Substitutions in a nanobody designed against a YdhG-like protein

The target was a YdhG-like domain-containing protein from Bacteroidota.

Target sequence: MSSKKVDEFLEKLEHPLKEEMMALRDTIMKVHSEITEDVKWGGPSFYYKGDIATFSLRVKDTLTLVFHQAEGLTSGSVLEPASKGKAYAKFKSLDEVEAKSKELQAVIKQWIQLRDKS

Starting nanobody, numbered sequentially rather than by an antibody scheme: EVQLVESGGGVVQPGGSLRLSCAASGFRPRYPVLYWYRQAAGIERELIARIKYRNKTSYVDSVKGRFTISRDNSENTMYLQMNSLRAEDTGLYYCAKRAYNRATGKYENIWGQGTLVTVSS

This is the structural model for those sequences.
């Protein structure tokens, strides 16, 4: 079941990378049936036993997915380390979303495994 | 570059059916809102059907129950199935996509060239 709040947010959104955001939302949500979504901090946000990641919409030419707690996430090169234990995944086109989808899903699966063990 | 090409128009008798196609290139049709418009002689284009993200559809009252909008993402094609056609359905049919125009900072429609539907005996 998709979140009505995220659907309404996306319906109103005017952003050059909106289609990329919709593609990433689908990519993340299909990893596990218990991933939930909401609108937090001004963007769509994903949760599984903790906040996974949130879209940052401040930059018009790059879509950034902010991972709130990236400690222990070591899958692939899709994550750029950031301060305070955070990391970013950045996308500039739908082709780039599709090219990085498997690596992003591996990161989400790694998050789920870490949270299932604790 | 986004391009839309309509096809499937023709001459049909009242009560007949036609299926219009809108071939898309330069984007993935799964995510954007896609539209069918029609234009009868002497009036402005009117929106008749819309398909949104996750295939949410809407129609104007005059076509509801007779027309069905759909899309096939594997073929990059949107369709309009038109049943129980009437003389007032005659017109030029356009597909459209809203696209973000970076120069203006706003969404605007990108149009195909249109396909003619004539309903007459």
């Amino acid at each position: 079941m998709s979140s009505k709040k995220v659907d309404e947010f996306l319906e109103k959104l005017e952003h050059p990378l909106k289609e990329e955001m919709m593609a990433l939302r689908d990519t993340i949500m299909k990893v596990h049936s218990e991933i939930t979504e909401d609108v937090k901090w001004g963007g769509p946000s994903f949760y599984y036993k903790g906040d996974i990641a949130t879209f940052s919409l401040r930059v018009k030419d790059t879509l950034t997915l902010v991972f709130h707690q990236a400690e222990g996430l070591t899958s692939g090169s899709v994550l750029e380390p950031a301060s305070k234990g955070k990391a970013y995944a950045k996308f500039k086109s739908l082709d780039e979303v599709e090219a990085k989808s498997k690596e992003l899903q591996a990161v989400i699966k790694q998050w789920i495994q870490l949270r299932d063990k604790s | 570059e986004v391009q839309l090409v309509e096809s499937g128009g023709g001459v049909v008798q009242p009560g007949g059916s036609l299926r219009l196609s809108c071939a898309a290139s330069g984007f993935r049709p799964r995510y954007p809102v896609l539209y069918w418009y029609r234009q009868a002689a002497g009036i402005e284009r009117e929106l008749i059907a819309r398909i949104k993200y996750r295939n949410k559809t809407s129609y104007v009252d005059s076509v509801k129950g007779r027309f069905t909008i759909s899309r096939d993402n594997s073929e990059n094609t949107m369709y309009l199935q038109m049943n129980s056609l009437r003389a007032e359905d005659t017109g030029l049919y356009y597909c459209a996509k809203r696209a973000y125009n970076r120069a203006t900072g706003k969404y605007e429609n990108i149009w195909g060239q249109g396909t003619l539907v004539t309903v007459s005996s």

All structures and outcomes reported here were computed, and they remain plausible predictions that no measurement has checked.

The first design changed Lys52 to Arg and Arg54 to Ser in CDR2 of the starting nanobody, the initial reference. Lys52 had formed a salt bridge with target Glu11, and Arg54 with target Asp26, close to the like-charged Arg25. Predicted binding was about the same. Arg52 kept its bridge, Ser54 made no stable contact, and binder Tyr53 stopped packing against Asp26. Relief of repulsion may have offset the lost attraction.

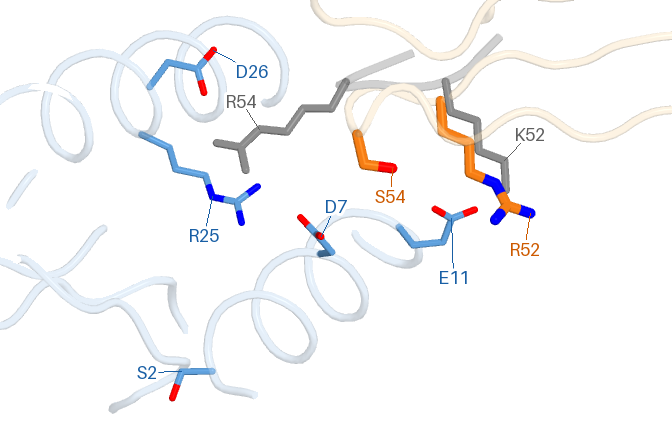
Lys52 to Arg and Arg54 to Ser, with old side chains gray, new ones orange, and target residues, including Glu11, Arg25 and Asp26, blue. In every panel, a dashed line is a polar contact in that particular model; the text counts only contacts that most of the models share.

The same partners of target Glu11 and Asp26 were next changed differently, Lys52 to Asn and Arg54 to Lys. The pair was computed to be neutral. Asn52 only grazed Glu11, while Lys54 bridged to target Asp7. Binder Tyr53 also bonded to Asp7, giving up its hydrogen bonds to target Met22 and Asp26, so this acidic surface appeared to offer alternative partners.

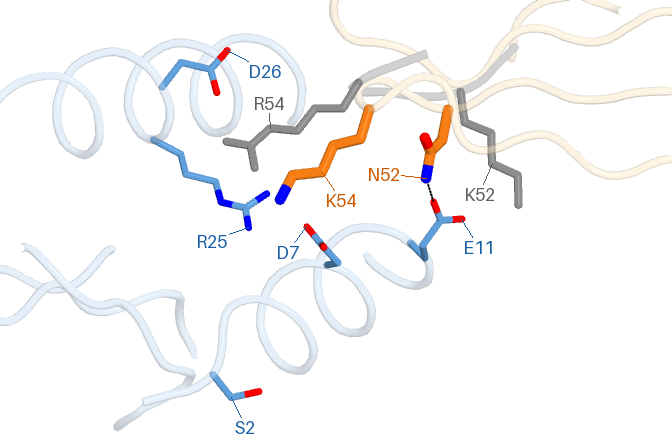
Lys52 to Asn and Arg54 to Lys, with target Asp7, Glu11, Arg25 and Asp26.

The third design combined Tyr31 to Trp in CDR1 with Tyr53 to Arg in CDR2. Tyr31 had rested on target Glu19, Met22, Ala23 and Leu94. Tyr53 had lain against target Met22 and Asp26, hydrogen bonding to the Met22 backbone and to Asp26. This design was expected to be a weaker binder. It could not be placed reliably on the target, and neither substitution could be singled out.

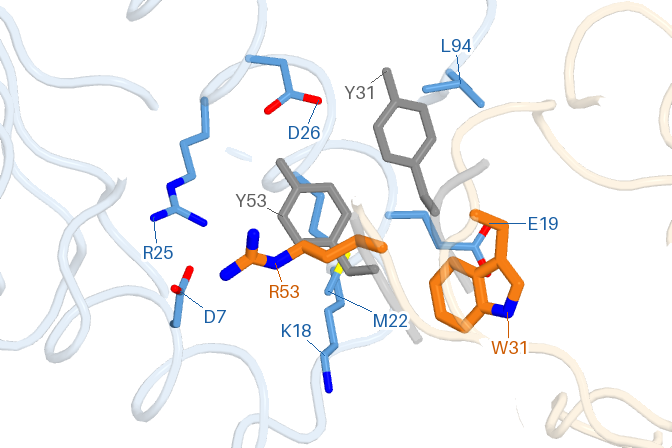
Tyr31 to Trp and Tyr53 to Arg, overlaid on the reference pose, with target Glu19, Met22, Asp26 and Leu94.

In CDR3, Arg102 to Tyr was paired with Tyr107 to Glu. Both faced a target loop, where Arg102 had touched Pro16 and Tyr107 had packed against Glu14 and bonded to the His15 backbone. The result was computed to be strongly unfavorable, and its binding mode was uncertain. Replacing an aromatic ring with a negative charge beside Glu14 may have contributed.

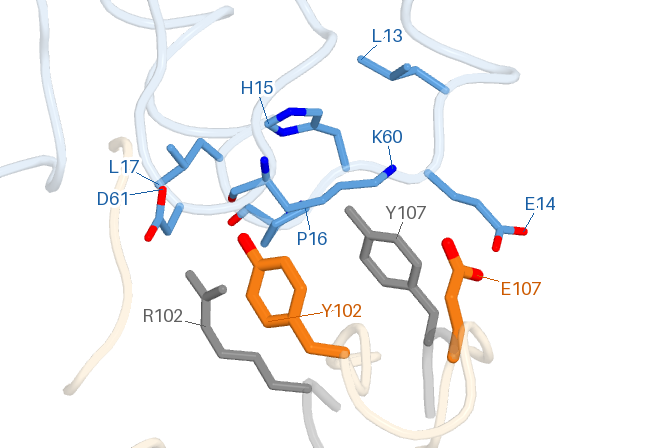
Arg102 to Tyr and Tyr107 to Glu, overlaid on the reference pose, with target Glu14, His15 and Pro16.

Pro32 to Arg altered a CDR1 residue that had sat against target Glu19. Weaker binding was expected, and no dependable pose emerged. Although a positive charge might seem suited to Glu19, the compact, rigid proline may have mattered more for fit or loop shape.

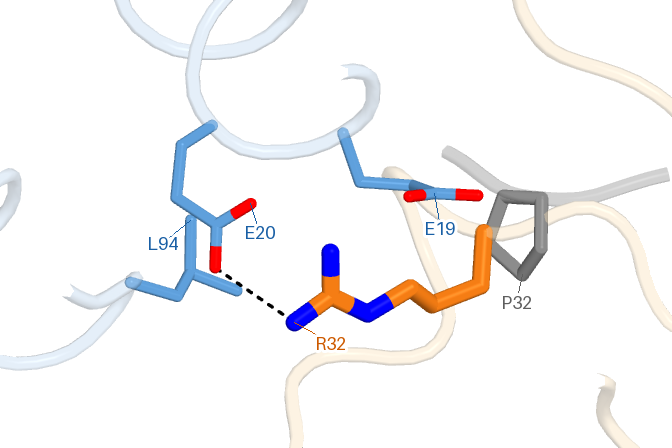
Pro32 to Arg, with target Glu19, Glu20 and Leu94.

Arg98 to Asp reversed the charge of a CDR3 residue that had no persistent target contact. The substitution was computed to be favorable, and this design became the reference. Asp98 did not engage the target either, so contacts did not explain the gain; an effect on loop conformation was one possibility.

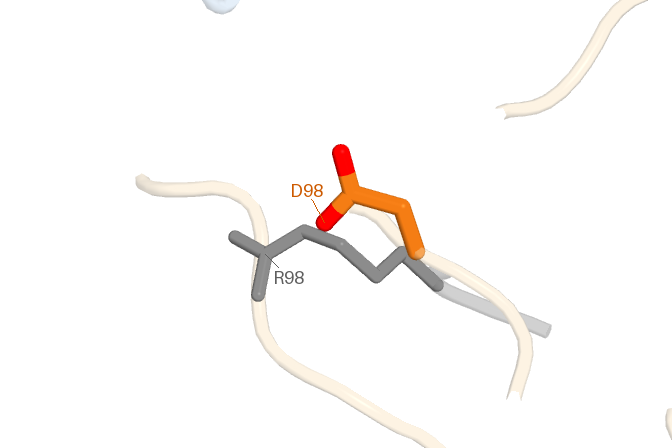
Arg98 to Asp, with no target residue near enough to be drawn.

Arg30 to Asn and Pro32 to Met followed in CDR1. Arg30 had formed a salt bridge with target Asp26, and Pro32 had contacted target Glu19. The design was expected to bind more weakly. Asn30 lost the bridge, Met32 still met Glu19, and binder Tyr107 gained contacts with target Glu14 and His15. Losing the proline may again have been costly, although its effect was not isolated.

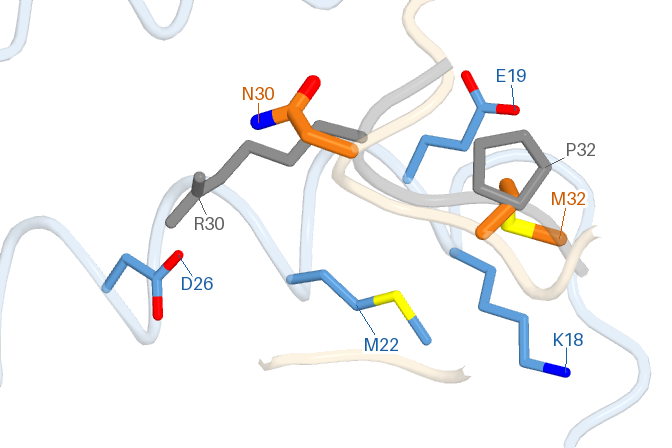
Arg30 to Asn and Pro32 to Met, with target Glu19, Met22 and Asp26.

Arg28 to Tyr replaced a CDR1 side chain that had lain on target Leu94 and formed salt bridges with Asp95 and Glu98. A much weaker binder was expected, with no well-defined placement. Tyrosine offers a packing surface but no positive charge, which this acidic helix probably required.

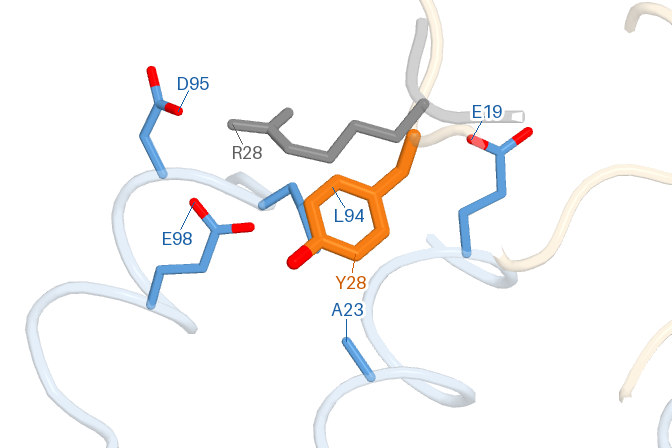
Arg28 to Tyr, overlaid on the reference pose, with target Leu94, Asp95 and Glu98.

The ninth design changed Lys52 to Arg and Arg54 to His. In the current reference, Lys52 paired with target Glu11, and Arg54 with target Asp7 near Arg25. Computed binding was essentially unchanged, and the reference was retained. Arg52 held Glu11, His54 only brushed target Arg25 and Asp26, and binder Lys56 picked up a bridge to Asp7, perhaps in compensation.

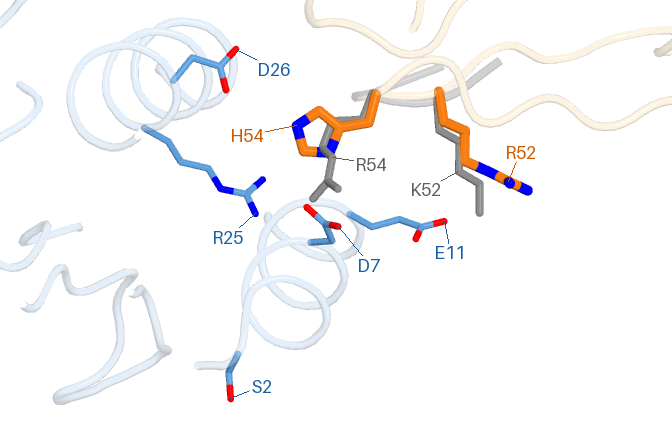
Lys52 to Arg and Arg54 to His, with target Asp7, Glu11, Arg25 and Asp26.

Arg30 to Glu was then combined with Tyr100 to Trp in CDR3. Arg30 had bridged to target Asp26, while Tyr100 had covered target Glu14, His15 and Pro16. This design was expected to be a stronger binder and became the reference. Trp100 covered the same loop, and Glu30 had no lasting contact. Binder Lys56 gained a bridge to target Asp7, and binder Tyr107 a backbone hydrogen bond to Glu14. The larger ring may have packed better, but the substitutions were not separated. The Arg30 bridge appeared dispensable here.

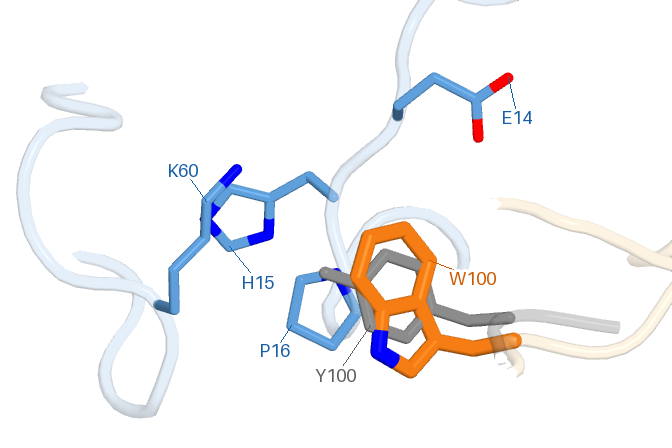
Tyr100 to Trp, with target Glu14, His15 and Pro16.

The next design changed Tyr31 to Trp and Val33 to Thr in CDR1. Tyr31 had contacted target Glu19, Met22, Ala23 and Leu94, whereas Val33 had no regular target partner. The pair was computed to be favorable and was carried forward as the reference. Trp31 kept that packing and added a hydrogen bond to target Asp26, Thr33 stayed out of contact, and binder Glu30 now lay near the like-charged Asp26. The indole, a broad ring with a hydrogen bond donor, plausibly helped, although an indirect role for Thr33 was not excluded.

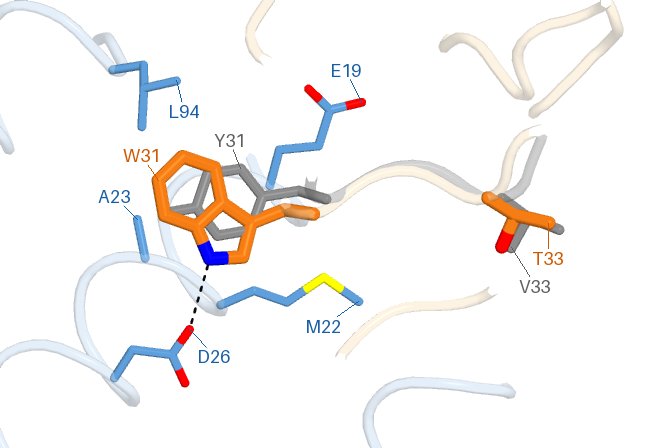
Tyr31 to Trp and Val33 to Thr, with target Glu19, Met22, Ala23, Asp26 and Leu94.

Arg28 to His was tested with Trp31 to Tyr. Arg28 had engaged target Leu94, Asp95 and Glu98, and Trp31 had covered the patch around target Met22 while bonding to Asp26. The combination was computed to be unfavorable. Both new residues preserved the packing, but the salt bridges and the hydrogen bond disappeared, suggesting that these polar contacts contributed.

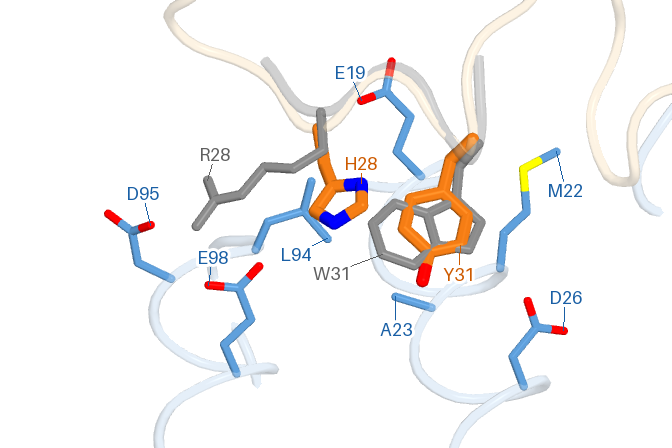
Arg28 to His and Trp31 to Tyr, with target Met22, Asp26, Leu94, Asp95 and Glu98.

Arg28 to Asn changed only the partner of target Leu94, Asp95 and Glu98. This design was expected to be a weaker binder. The short, neutral Asn28 scarcely reached Leu94 and formed no bridges, consistent with a need for length and positive charge.

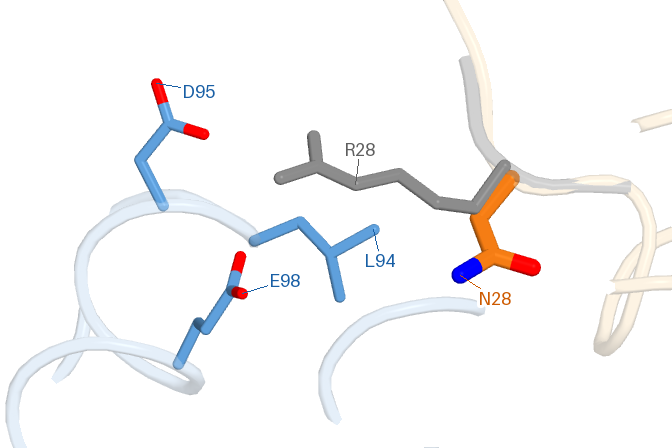
Arg28 to Asn, with target Leu94, Asp95 and Glu98.

Lys97 to Tyr and Tyr107 to Arg were made together in CDR3. Lys97 had bridged to target Glu19, and Tyr107 had packed against target His15 and Lys18 while bonding to the His15 backbone. Far weaker binding was expected, and the complex could not be modelled with confidence. The removal of the charge facing Glu19, or the addition of one near Lys18, could have been responsible.

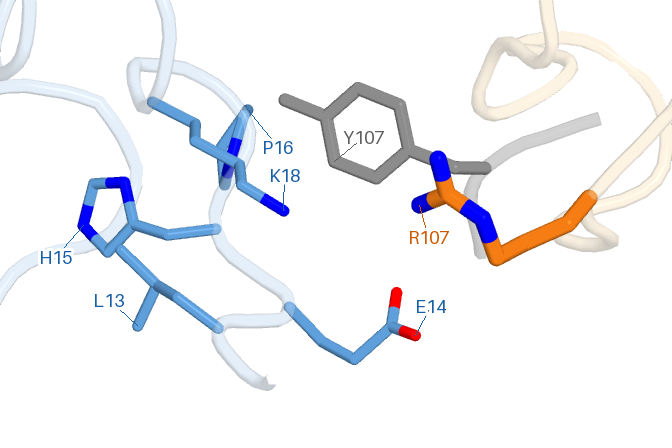
Tyr107 to Arg, overlaid on the reference pose, with target Glu14, His15 and Lys18.

Another design joined Arg28 to Lys with Tyr53 to Ser. Arg28 had bridged to target Asp95 and Glu98, and Tyr53 had packed and hydrogen bonded at target Met22 and Asp26. The pair was computed to be highly unfavorable and gave no trustworthy pose. Because lysine retained the charge, loss of the tyrosine was the more obvious suspect, but lysine was never tested alone.

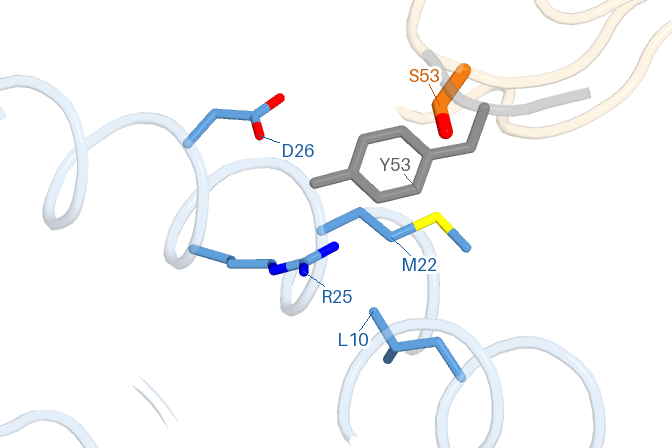
Tyr53 to Ser, overlaid on the reference pose, with target Leu10, Met22, Arg25 and Asp26.

Arg54 to Asn replaced a residue that, in this reference, bridged to target Asp26 beside Arg25. The design was expected to be a much weaker binder, and its position on the target was unresolved. Loss of the bridge was an incomplete explanation, since serine and histidine had been tolerated here, though both alongside Arg52 and in earlier references.

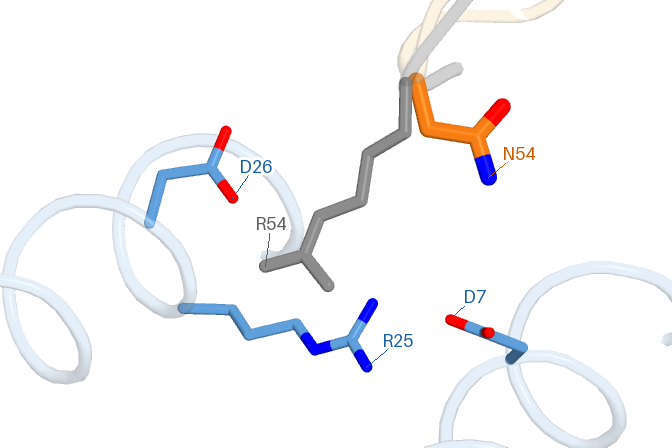
Arg54 to Asn, overlaid on the reference pose, with target Asp7, Arg25 and Asp26.

Trp31 to Tyr was also paired with Tyr53 to Phe. Both old residues had packed against target Met22 and hydrogen bonded to Asp26, with Tyr53 also bonding to the Met22 backbone. The change was computed to be strongly unfavorable. The new rings still packed against the target, Phe53 also reaching target Arg25, but those hydrogen bonds were gone. Aromatic packing alone therefore seemed insufficient.

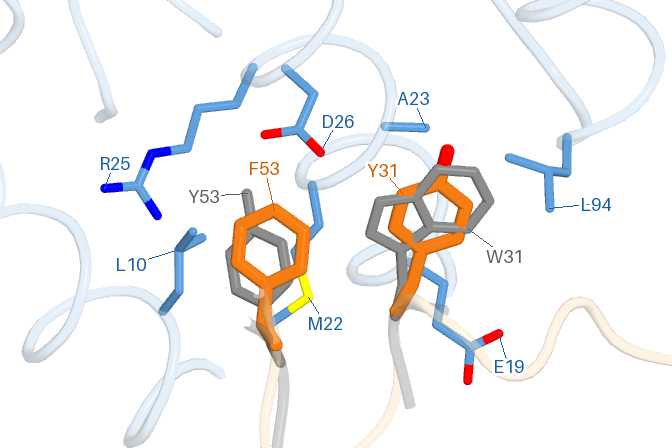
Trp31 to Tyr and Tyr53 to Phe, with target Glu19, Met22, Arg25, Asp26 and Leu94.

The best design overall was the eleventh, carrying Arg30 to Glu, Tyr31 to Trp, Val33 to Thr, Arg98 to Asp and Tyr100 to Trp. It was expected to be a far stronger binder than the starting nanobody, and its interface was modelled with confidence.

Final sequence: EVQLVESGGGVVQPGGSLRLSCAASGFRPEWPTLYWYRQAAGIERELIARIKYRNKTSYVDSVKGRFTISRDNSENTMYLQMNSLRAEDTGLYYCAKDAWNRATGKYENIWGQGTLVTVSS

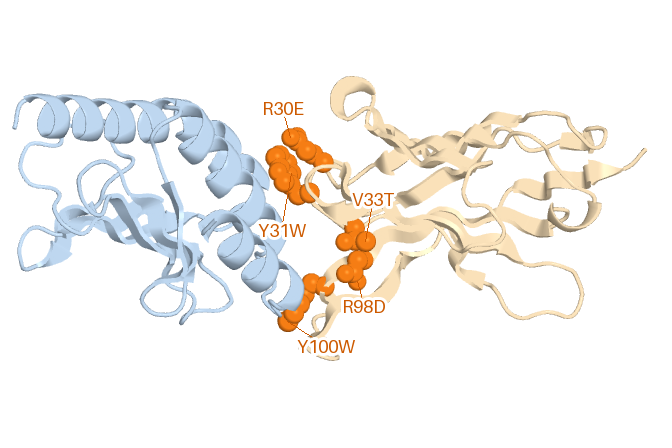
The final complex, with the target pale blue, the binder pale orange, and side chains that differ from the start as orange spheres.

Overall, the predictions favored aromatic hydrogen bond donors against the target helix bearing Met22 and Asp26, namely binder Trp31 and Tyr53, with a compact Pro32 alongside. They also favored large rings, binder Trp100 and Tyr107, on the target loop from Glu14 to Pro16. Around these, long positive side chains met the target's acids: binder Arg28 with Asp95 and Glu98, Lys97 with Glu19, Arg54 with Asp26, Lys56 with Asp7, and the more tolerant Lys52 with Glu11. Positive charge was not preferred everywhere, since the best design carried Glu30 and Asp98. The predictions argued against neutral residues at binder position 28, Arg at 32 and Asn at 54. On the evidence of paired substitutions only, they also disfavored charged residues at 107 and the loss of the hydrogen bonds made from 31 and 53.